Fitting an antibody to a viral tail protein

One tyrosine stands out on our target, a tail protein from a viral metagenome. It sits on a strand among hydrophobic neighbours, and both chains of the starting antibody Fv reach it.

The target: MMSDIAEKTLDVRNAPVKKHVYFTAEDVTTADTITLDELTTINLAYLIDRSAGTAVTFTNATNVITITGSYSDVDIVGIAVGV

The starting antibody: VH: QVQLVQSGAEVKKPGSSVKVSCKASGGFSDFDIVGWVRQAPGQGLEWVGSVITDLDVENYARKFQGRVTITADKSSNIAYMELTSLRFEDTAVYYCARHTYNVIDGEKTYNPFAYDVWGQGTTVTVSS VL: QSALTQPPSASGSPGQSVTISCTGTYNDPDLMLAVSWYQQHAGKVPKLMIFEVSKRSSGVPDRFSGSKSGNTASLTVSGLQAEDEADYYCSSFELLNMIHVFGGGTKLTVL

The two are predicted to dock like this:
């Protein structure tokens, strides 16, 4: 019996829905870390020095952001996209 | 140098749809952001929306929500903007533009704050 | 009406300095974090001049400068030259919603 097509072209599988995490951190200094418990993996992030209006340099691995460059007690705002 | 090359001019009737293409000659890098900005005759620049390639994360200006779809196909290096239910006031030049990124210690830091590469523009005319 | 307000016009004579303002609305305190400025000559595509408030894009002369104070960003063109006659747009990126906003533009006339 052919009740249904055994293999269908359907988009019922999901790529993981990307989460957006907006965050702030105060008094951030080079080598500080920011851990985003809302995520397993950060796909990308944007960080900005709230006073200067300039991008903040960082690296990330898993759900942890590590501040690089030369910063001392800056306030940041950021958004991360991930799963 | 990266260039963005857009599809040719379109003349459309009200109520129809238009799909404008934007090809990146040097290809899209991972997580490039392709934005679309329009300019009606004699008017200023108006942001329409953007897509983050690879992630298919799309953001649209409120006024276009529900009428616009922006996509990117990294395998062909083409981004698209489709605008539906066209109105006379949608007559404009439509630009694609790309945010850039910096590579620091082998890691990319995306800079969403500015468009540094622009396409030549595509004129869309909506008339009866 | 844009959430970024620019004067519709500005003018100066060759060699003078002109400042163009860009003011955000009070409804979005994070709207004026990173501000960019674009130059557009008539019939041409826009060109990025300033990003991240005060950084000059590649190839932009140092007579173009940007600054921000409170809710207002400024583009200053010093040593004004005839070729500076163009429309100038400020832009910001609203981080929370990941959207761009452009000002209404300022037509700069060199007298």
């Amino acid at each position: 019996m052919m009740s249904d097509i055994a293999e269908k072209t359907l988009d019922v599988r999901n790529a993981p829905v990307k989460k957006h995490v907006y965050f702030t951190a105060e008094d951030v200094t080079t080598a500080d870390t920011i851990t985003l418990d809302e995520l397993t993996t950060i796909n990308l992030a944007y960080l900005i020095d709230r006073s200067a209006g300039t991008a903040v340099t960082f690296t990330n691995a898993t759900n942890v952001i590590t501040i690089t460059g030369s910063y001392s007690d800056v306030d940041i705002v950021g958004i991360a996209v991930g799963v | 140098q990266v260039q963005l090359v857009q599809s040719g001019a379109e003349v459309k009737k009200p109520g129809s749809s238009v799909k404008v293409s934007c090809k990146a000659s040097g290809g899209f890098s991972d997580f490039d952001i392709v934005g679309w900005v329009r300019q009606a005759p004699g008017q200023g620049l108006e942001w329409v929306g953007s897509v983050i390639t690879d992630l298919d994360v799309e953001n649209y200006a409120r006024k276009f929500q529900g009428r616009v779809t922006i996509t990117a196909d990294k395998s062909s290096n083409i981004a698209y903007m489709e605008l539906t239910s066209l109105r006379f006031e949608d007559t404009a030049v439509y630009y694609c533009a790309r945010h850039t990124y910096n590579v620091i210690d082998g890691e990319k830091t995306y800079n969403p704050f500015a468009y540094d590469v622009w396409g030549q523009g595509t004129t869309v005319t909506v008339s009866s | 009406q844009s959430a970024l307000t620019q004067p519709p016009s500005a003018s100066g004579s060759p060699g003078q300095s002109v400042t163009i303002s860009c003011t955000g609305t009070y409804n979005d305190p994070d709207l004026m974090l990173a501000v960019s400025w674009y130059q557009q000559h008539a019939g041409k595509v826009p060109k990025l001049m300033i990003f991240e408030v005060s950084k000059r894009s590649s190839g932009v002369p140092d007579r173009f400068s940007g600054s921000k104070s409170g809710n207002t960003a400024s583009l200053t063109v010093s040593g004004l030259q005839a070729e500076d006659e163009a429309d100038y747009y400020c832009s910001s990126f609203e981080l929370l919603n990941m959207i761009h906003v452009f000002g209404g533009g300022t037509k700069l006339t060199v007298l």

Every structure and binding outcome here comes from a predictive model, and none is measured. Antibody residues carry H: for the heavy chain or L: for the light, numbered sequentially along each. Unprefixed residues, like our tyrosine, Y46, are the target's. Each mutant is made from, and compared with, the current lead, initially the starting antibody.

We begin with H:V57Q/L:L95K, which comes out far behind in the prediction. In CDR-H2, glutamine touches target H20 just as valine did. In CDR-L3, however, leucine nestles against Y22, I48, V77, G78 and I79, and lysine keeps only Y22. A charge probably suits this greasy patch poorly, though the swaps are not separated.

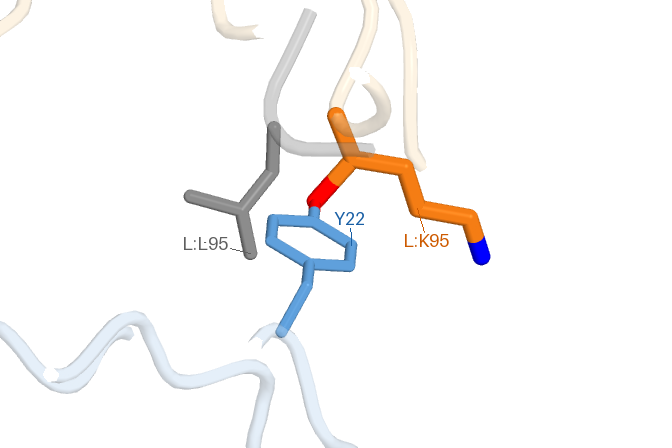
L:L95K near target Y22, with the old binder overlaid on the new pose; old side chains are gray, new ones orange and target residues blue. These views use one predicted model apiece and draw its polar contacts as dashes; the discussion ignores those that don't recur across predictions.

L:D30T/L:L95R is greatly inferior by the score. The CDR-L1 aspartate hydrogen-bonds to Y22 and forms a salt bridge with R50; threonine does neither. Arginine finds no stable hold on the leucine's patch, so either loss could matter.

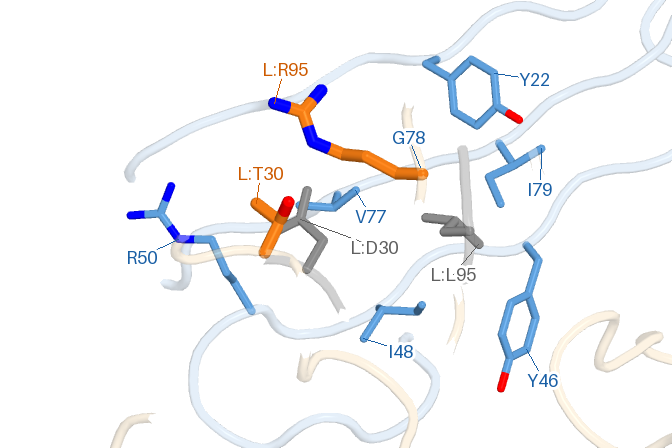
L:D30T/L:L95R with target Y22, I48, R50 and I79.

With L:E52Q, the prediction is essentially level. Like glutamate, glutamine in CDR-L2 rests on T54 and A55 and hydrogen-bonds to the A55 backbone. The charge appears dispensable, and we keep the current lead.

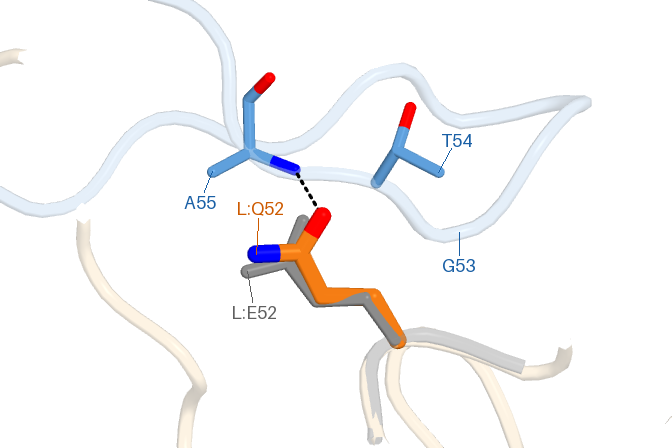
L:E52Q beside target G53, T54 and A55.

L:L33R/L:L95Y falls far behind in the prediction. The CDR-L1 leucine lies against I48 and R50, so arginine might bring like charges together, while tyrosine might crowd the CDR-L3 patch. The model cannot place this mutant reliably, so both ideas are guesses.

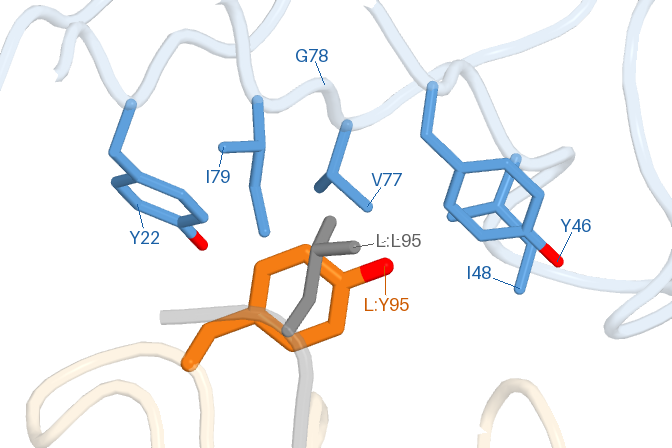
L:L95Y with target Y22, Y46, I48, V77, G78 and I79.

By the score, L:A34Q/L:L96S is inferior. The CDR-L1 alanine only grazes I48 and G53, whereas glutamine presses on I48 and hydrogen-bonds to the G53 backbone. Serine in CDR-L3 retains the leucine's contact with Y22. But H:F113 leaves A55 and L:V53 leaves G53, so the larger glutamine may be nudging its neighbours away.

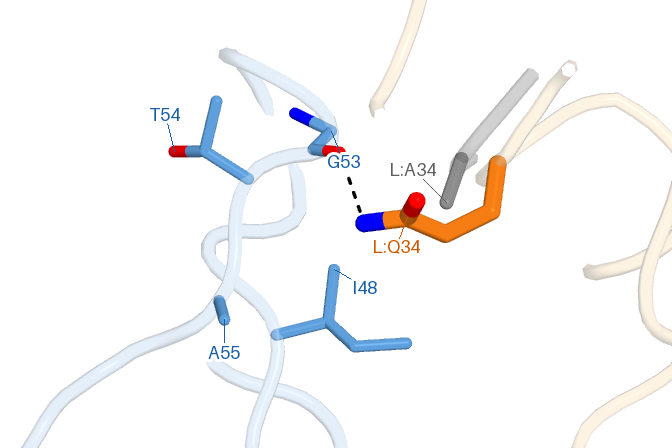
L:A34Q with target I48, G53, T54 and A55.

H:L55Q scores about the same as the current lead. This CDR-H2 leucine touches N43, L44 and V81. Glutamine keeps L44, gives up V81 and hydrogen-bonds to N43, apparently an even trade, which we do not adopt.

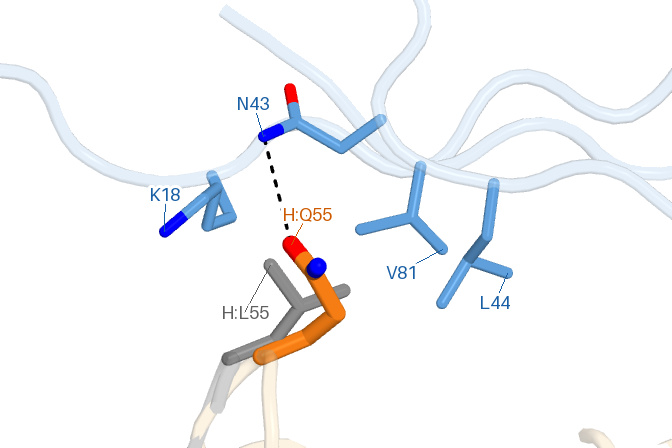
H:L55Q among target K18, N43, L44 and V81.

The prediction puts L:D30S/L:L33M far behind. Serine loses the aspartate's links to Y22 and R50, and methionine keeps I48 but exchanges R50 for V77. Although new hydrogen bonds form nearby, both residues have let go of the R50 side chain, which may explain the drop.

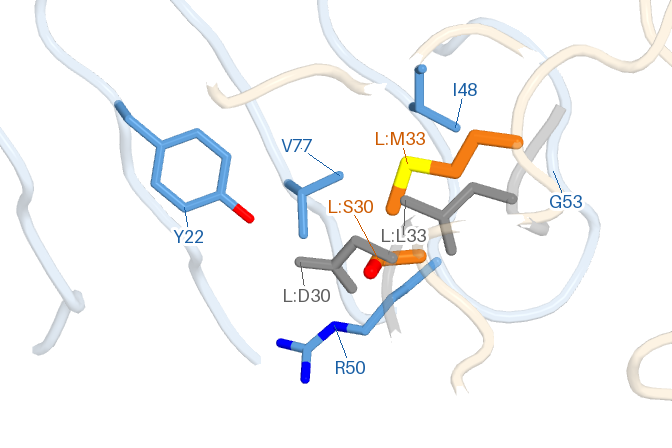
L:D30S/L:L33M with target Y22, I48, R50, G53 and V77.

L:V53D/L:K55S proves greatly inferior by the score. In CDR-L2, valine sits against G53 and lysine brushes T54. Covering an aspartate with the target could be costly, but the mutant's placement is too uncertain to tell us.

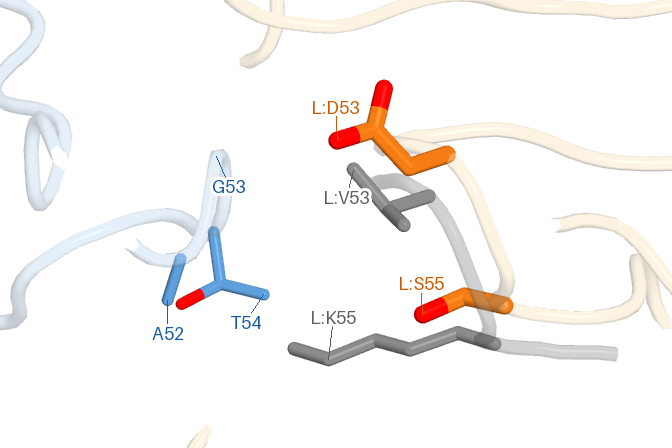
L:V53D/L:K55S with target A52, G53 and T54.

L:D30S/L:L96R comes out ahead in the prediction. Serine gives up the salt bridge and hydrogen bond but still touches Y22, and arginine meets Y22 as leucine did. L:L33 adds V77, L:K68 hydrogen-bonds to the R50 backbone, and H:F31 loses L44. Arginine can lie favorably against an aromatic ring, yet these contacts do not clearly explain the gain. We can infer that the salt bridge is not essential. Both swaps pass into the current lead.

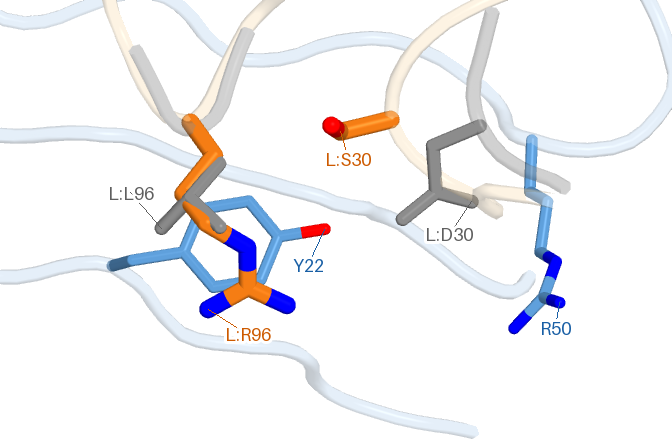
L:D30S/L:L96R beside target Y22 and R50.

H:K108V is superior by the score. This CDR-H3 lysine has no lasting contact with the target, while valine rests against F58 and forms a backbone-to-backbone hydrogen bond with it. Valine favors an extended backbone, which plausibly helps the loop pair with the target's strand. H:E107 also gains T59, and H:F31 regains L44. This single swap earns the credit and joins the current lead.

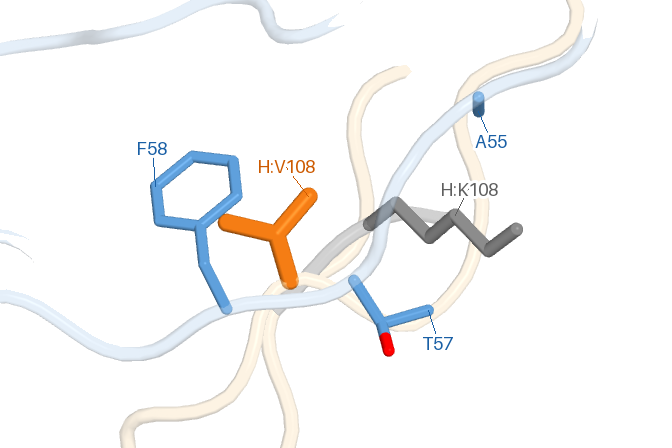
H:K108V with target A55, T57 and F58.

H:Y101H/H:E107V comes out behind in the prediction. In the current lead's CDR-H3, the tyrosine contacts L44 and Y46 and hydrogen-bonds to the A45 backbone, while the glutamate touches T59 and hydrogen-bonds to T68. Neither replacement holds on, and H:V108 loses F58 too. The shorter side chains seem to loosen the loop's grip.

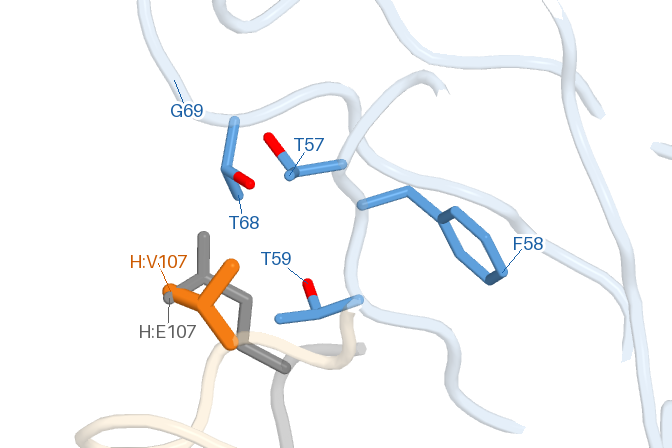
H:E107V with target T57, F58, T59, T68 and G69.

H:E107T/L:E52Q leaves the score roughly unchanged, and the current lead stays. Threonine merely skims F58 and T59, the T68 bond disappears, and so does the backbone bond from H:V108. Glutamine again keeps the bond to A55. Neither lost bond looks indispensable, which hints that losing H:Y101 mattered in the previous mutant.

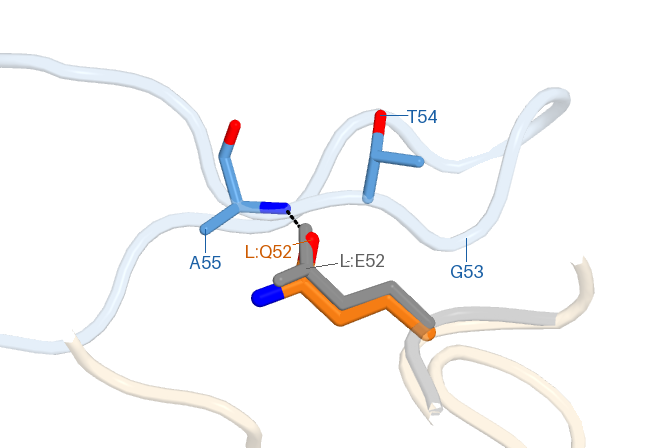
L:E52Q with target G53, T54 and A55.

H:G106E is inferior by the score. Glycine in CDR-H3 lightly touches F58, T59 and N60; glutamate only skims F58 and T59, while H:Y110 gains Y46 and F58. The contacts explain little. Perhaps the loop needs glycine's flexibility.

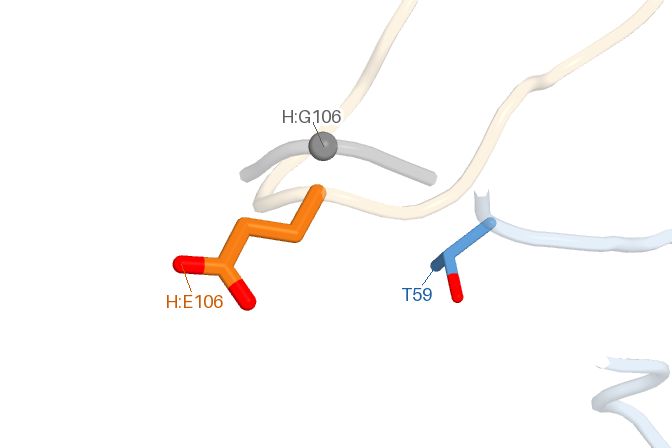
H:G106E near target T59.

L:L95E lands far behind in the prediction. Leucine by now touches Y46 as well as its original patch, and glutamate retains only V77. The antibody shifts, and CDR-H3 loses contacts with A55, F58 and T59. Here the swap stands alone, strongly suggesting that this position needs a well-fitting hydrophobic side chain.

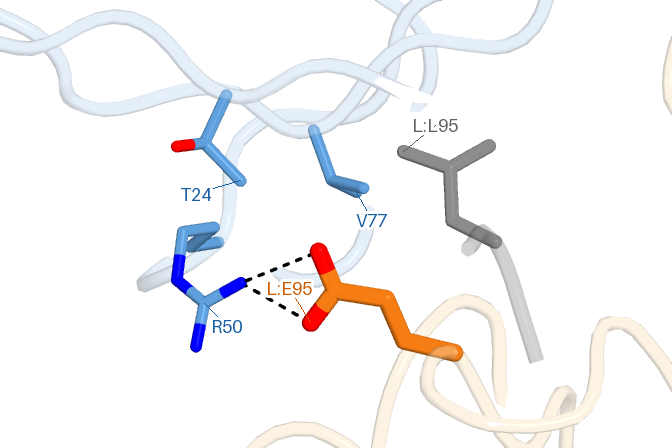
L:L95E with target T24, R50 and V77, the old binder overlaid on the new pose.

For L:P29L/L:L33M, the score is inferior. The CDR-L1 proline grazes Y22, and leucine makes no steady contact there. Methionine again keeps I48 and V77 without R50, while L:S30 leaves Y22 and H:I52 leaves L44. Lost loop rigidity, the methionine, or both could be responsible.

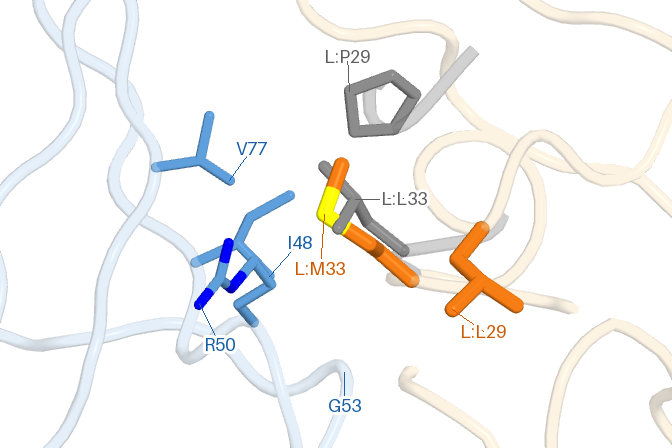
L:P29L/L:L33M with target I48, R50, G53 and V77.

H:L55D/L:M98Y comes out far behind in the prediction. Aspartate abandons N43, L44 and V81 for K18 and H20. In CDR-L3, methionine touches Y46, I79 and V81, whereas tyrosine keeps just I79 and hydrogen-bonds to H20. The antibody moves, and H:Y101 loses A45 and Y46. The new polar contacts seem a poor return for the lost packing.

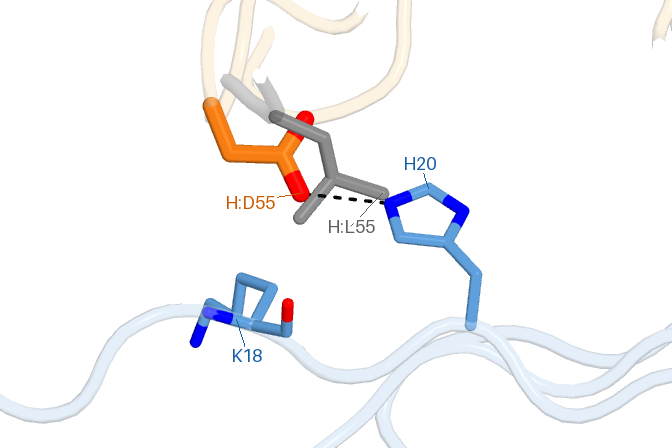
H:L55D with target K18 and H20, the old binder overlaid on the new pose.

Our best design therefore carries H:K108V/L:D30S/L:L96R. It comes out ahead of the start in the prediction, with a confidently modelled interface.

Its sequence: VH: QVQLVQSGAEVKKPGSSVKVSCKASGGFSDFDIVGWVRQAPGQGLEWVGSVITDLDVENYARKFQGRVTITADKSSNIAYMELTSLRFEDTAVYYCARHTYNVIDGEVTYNPFAYDVWGQGTTVTVSS VL: QSALTQPPSASGSPGQSVTISCTGTYNDPSLMLAVSWYQQHAGKVPKLMIFEVSKRSSGVPDRFSGSKSGNTASLTVSGLQAEDEADYYCSSFELRNMIHVFGGGTKLTVL

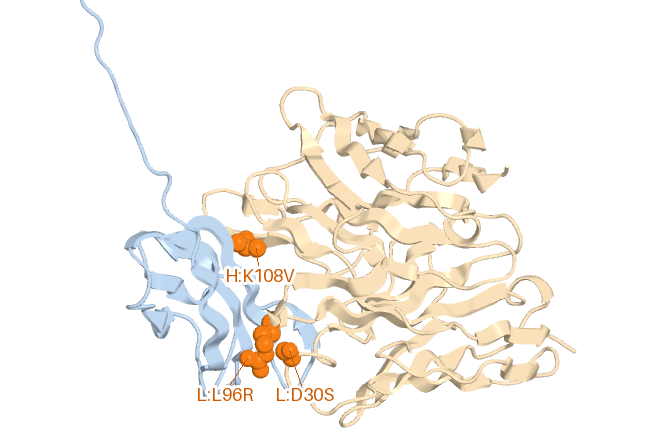
The whole final complex, with the target pale blue, the binder pale orange and side chains that differ from the start as orange spheres.

So what does this target want? Above all, the predictions favor hydrophobic cover around Y46, with leucine at L:95 on the patch formed by Y22, I48, V77, G78 and I79. They support keeping L:L33 against I48 and R50, L:M98 against I79 and V81, and L:V53 against G53, though these were only swapped in pairs. H:F113 adds aromatic cover over I48, and H:Y101 spans L44 to Y46.

Toward the edges, they favor valine at H:108 against F58, glycine at H:106, and serine at L:30 together with arginine at L:96 beside Y22. L:52 accepts glutamate or glutamine for its backbone hydrogen bond, and H:55 accepts leucine or glutamine. They argue against charge at L:95, and against giving up hydrophobic packing merely to add a hydrogen bond.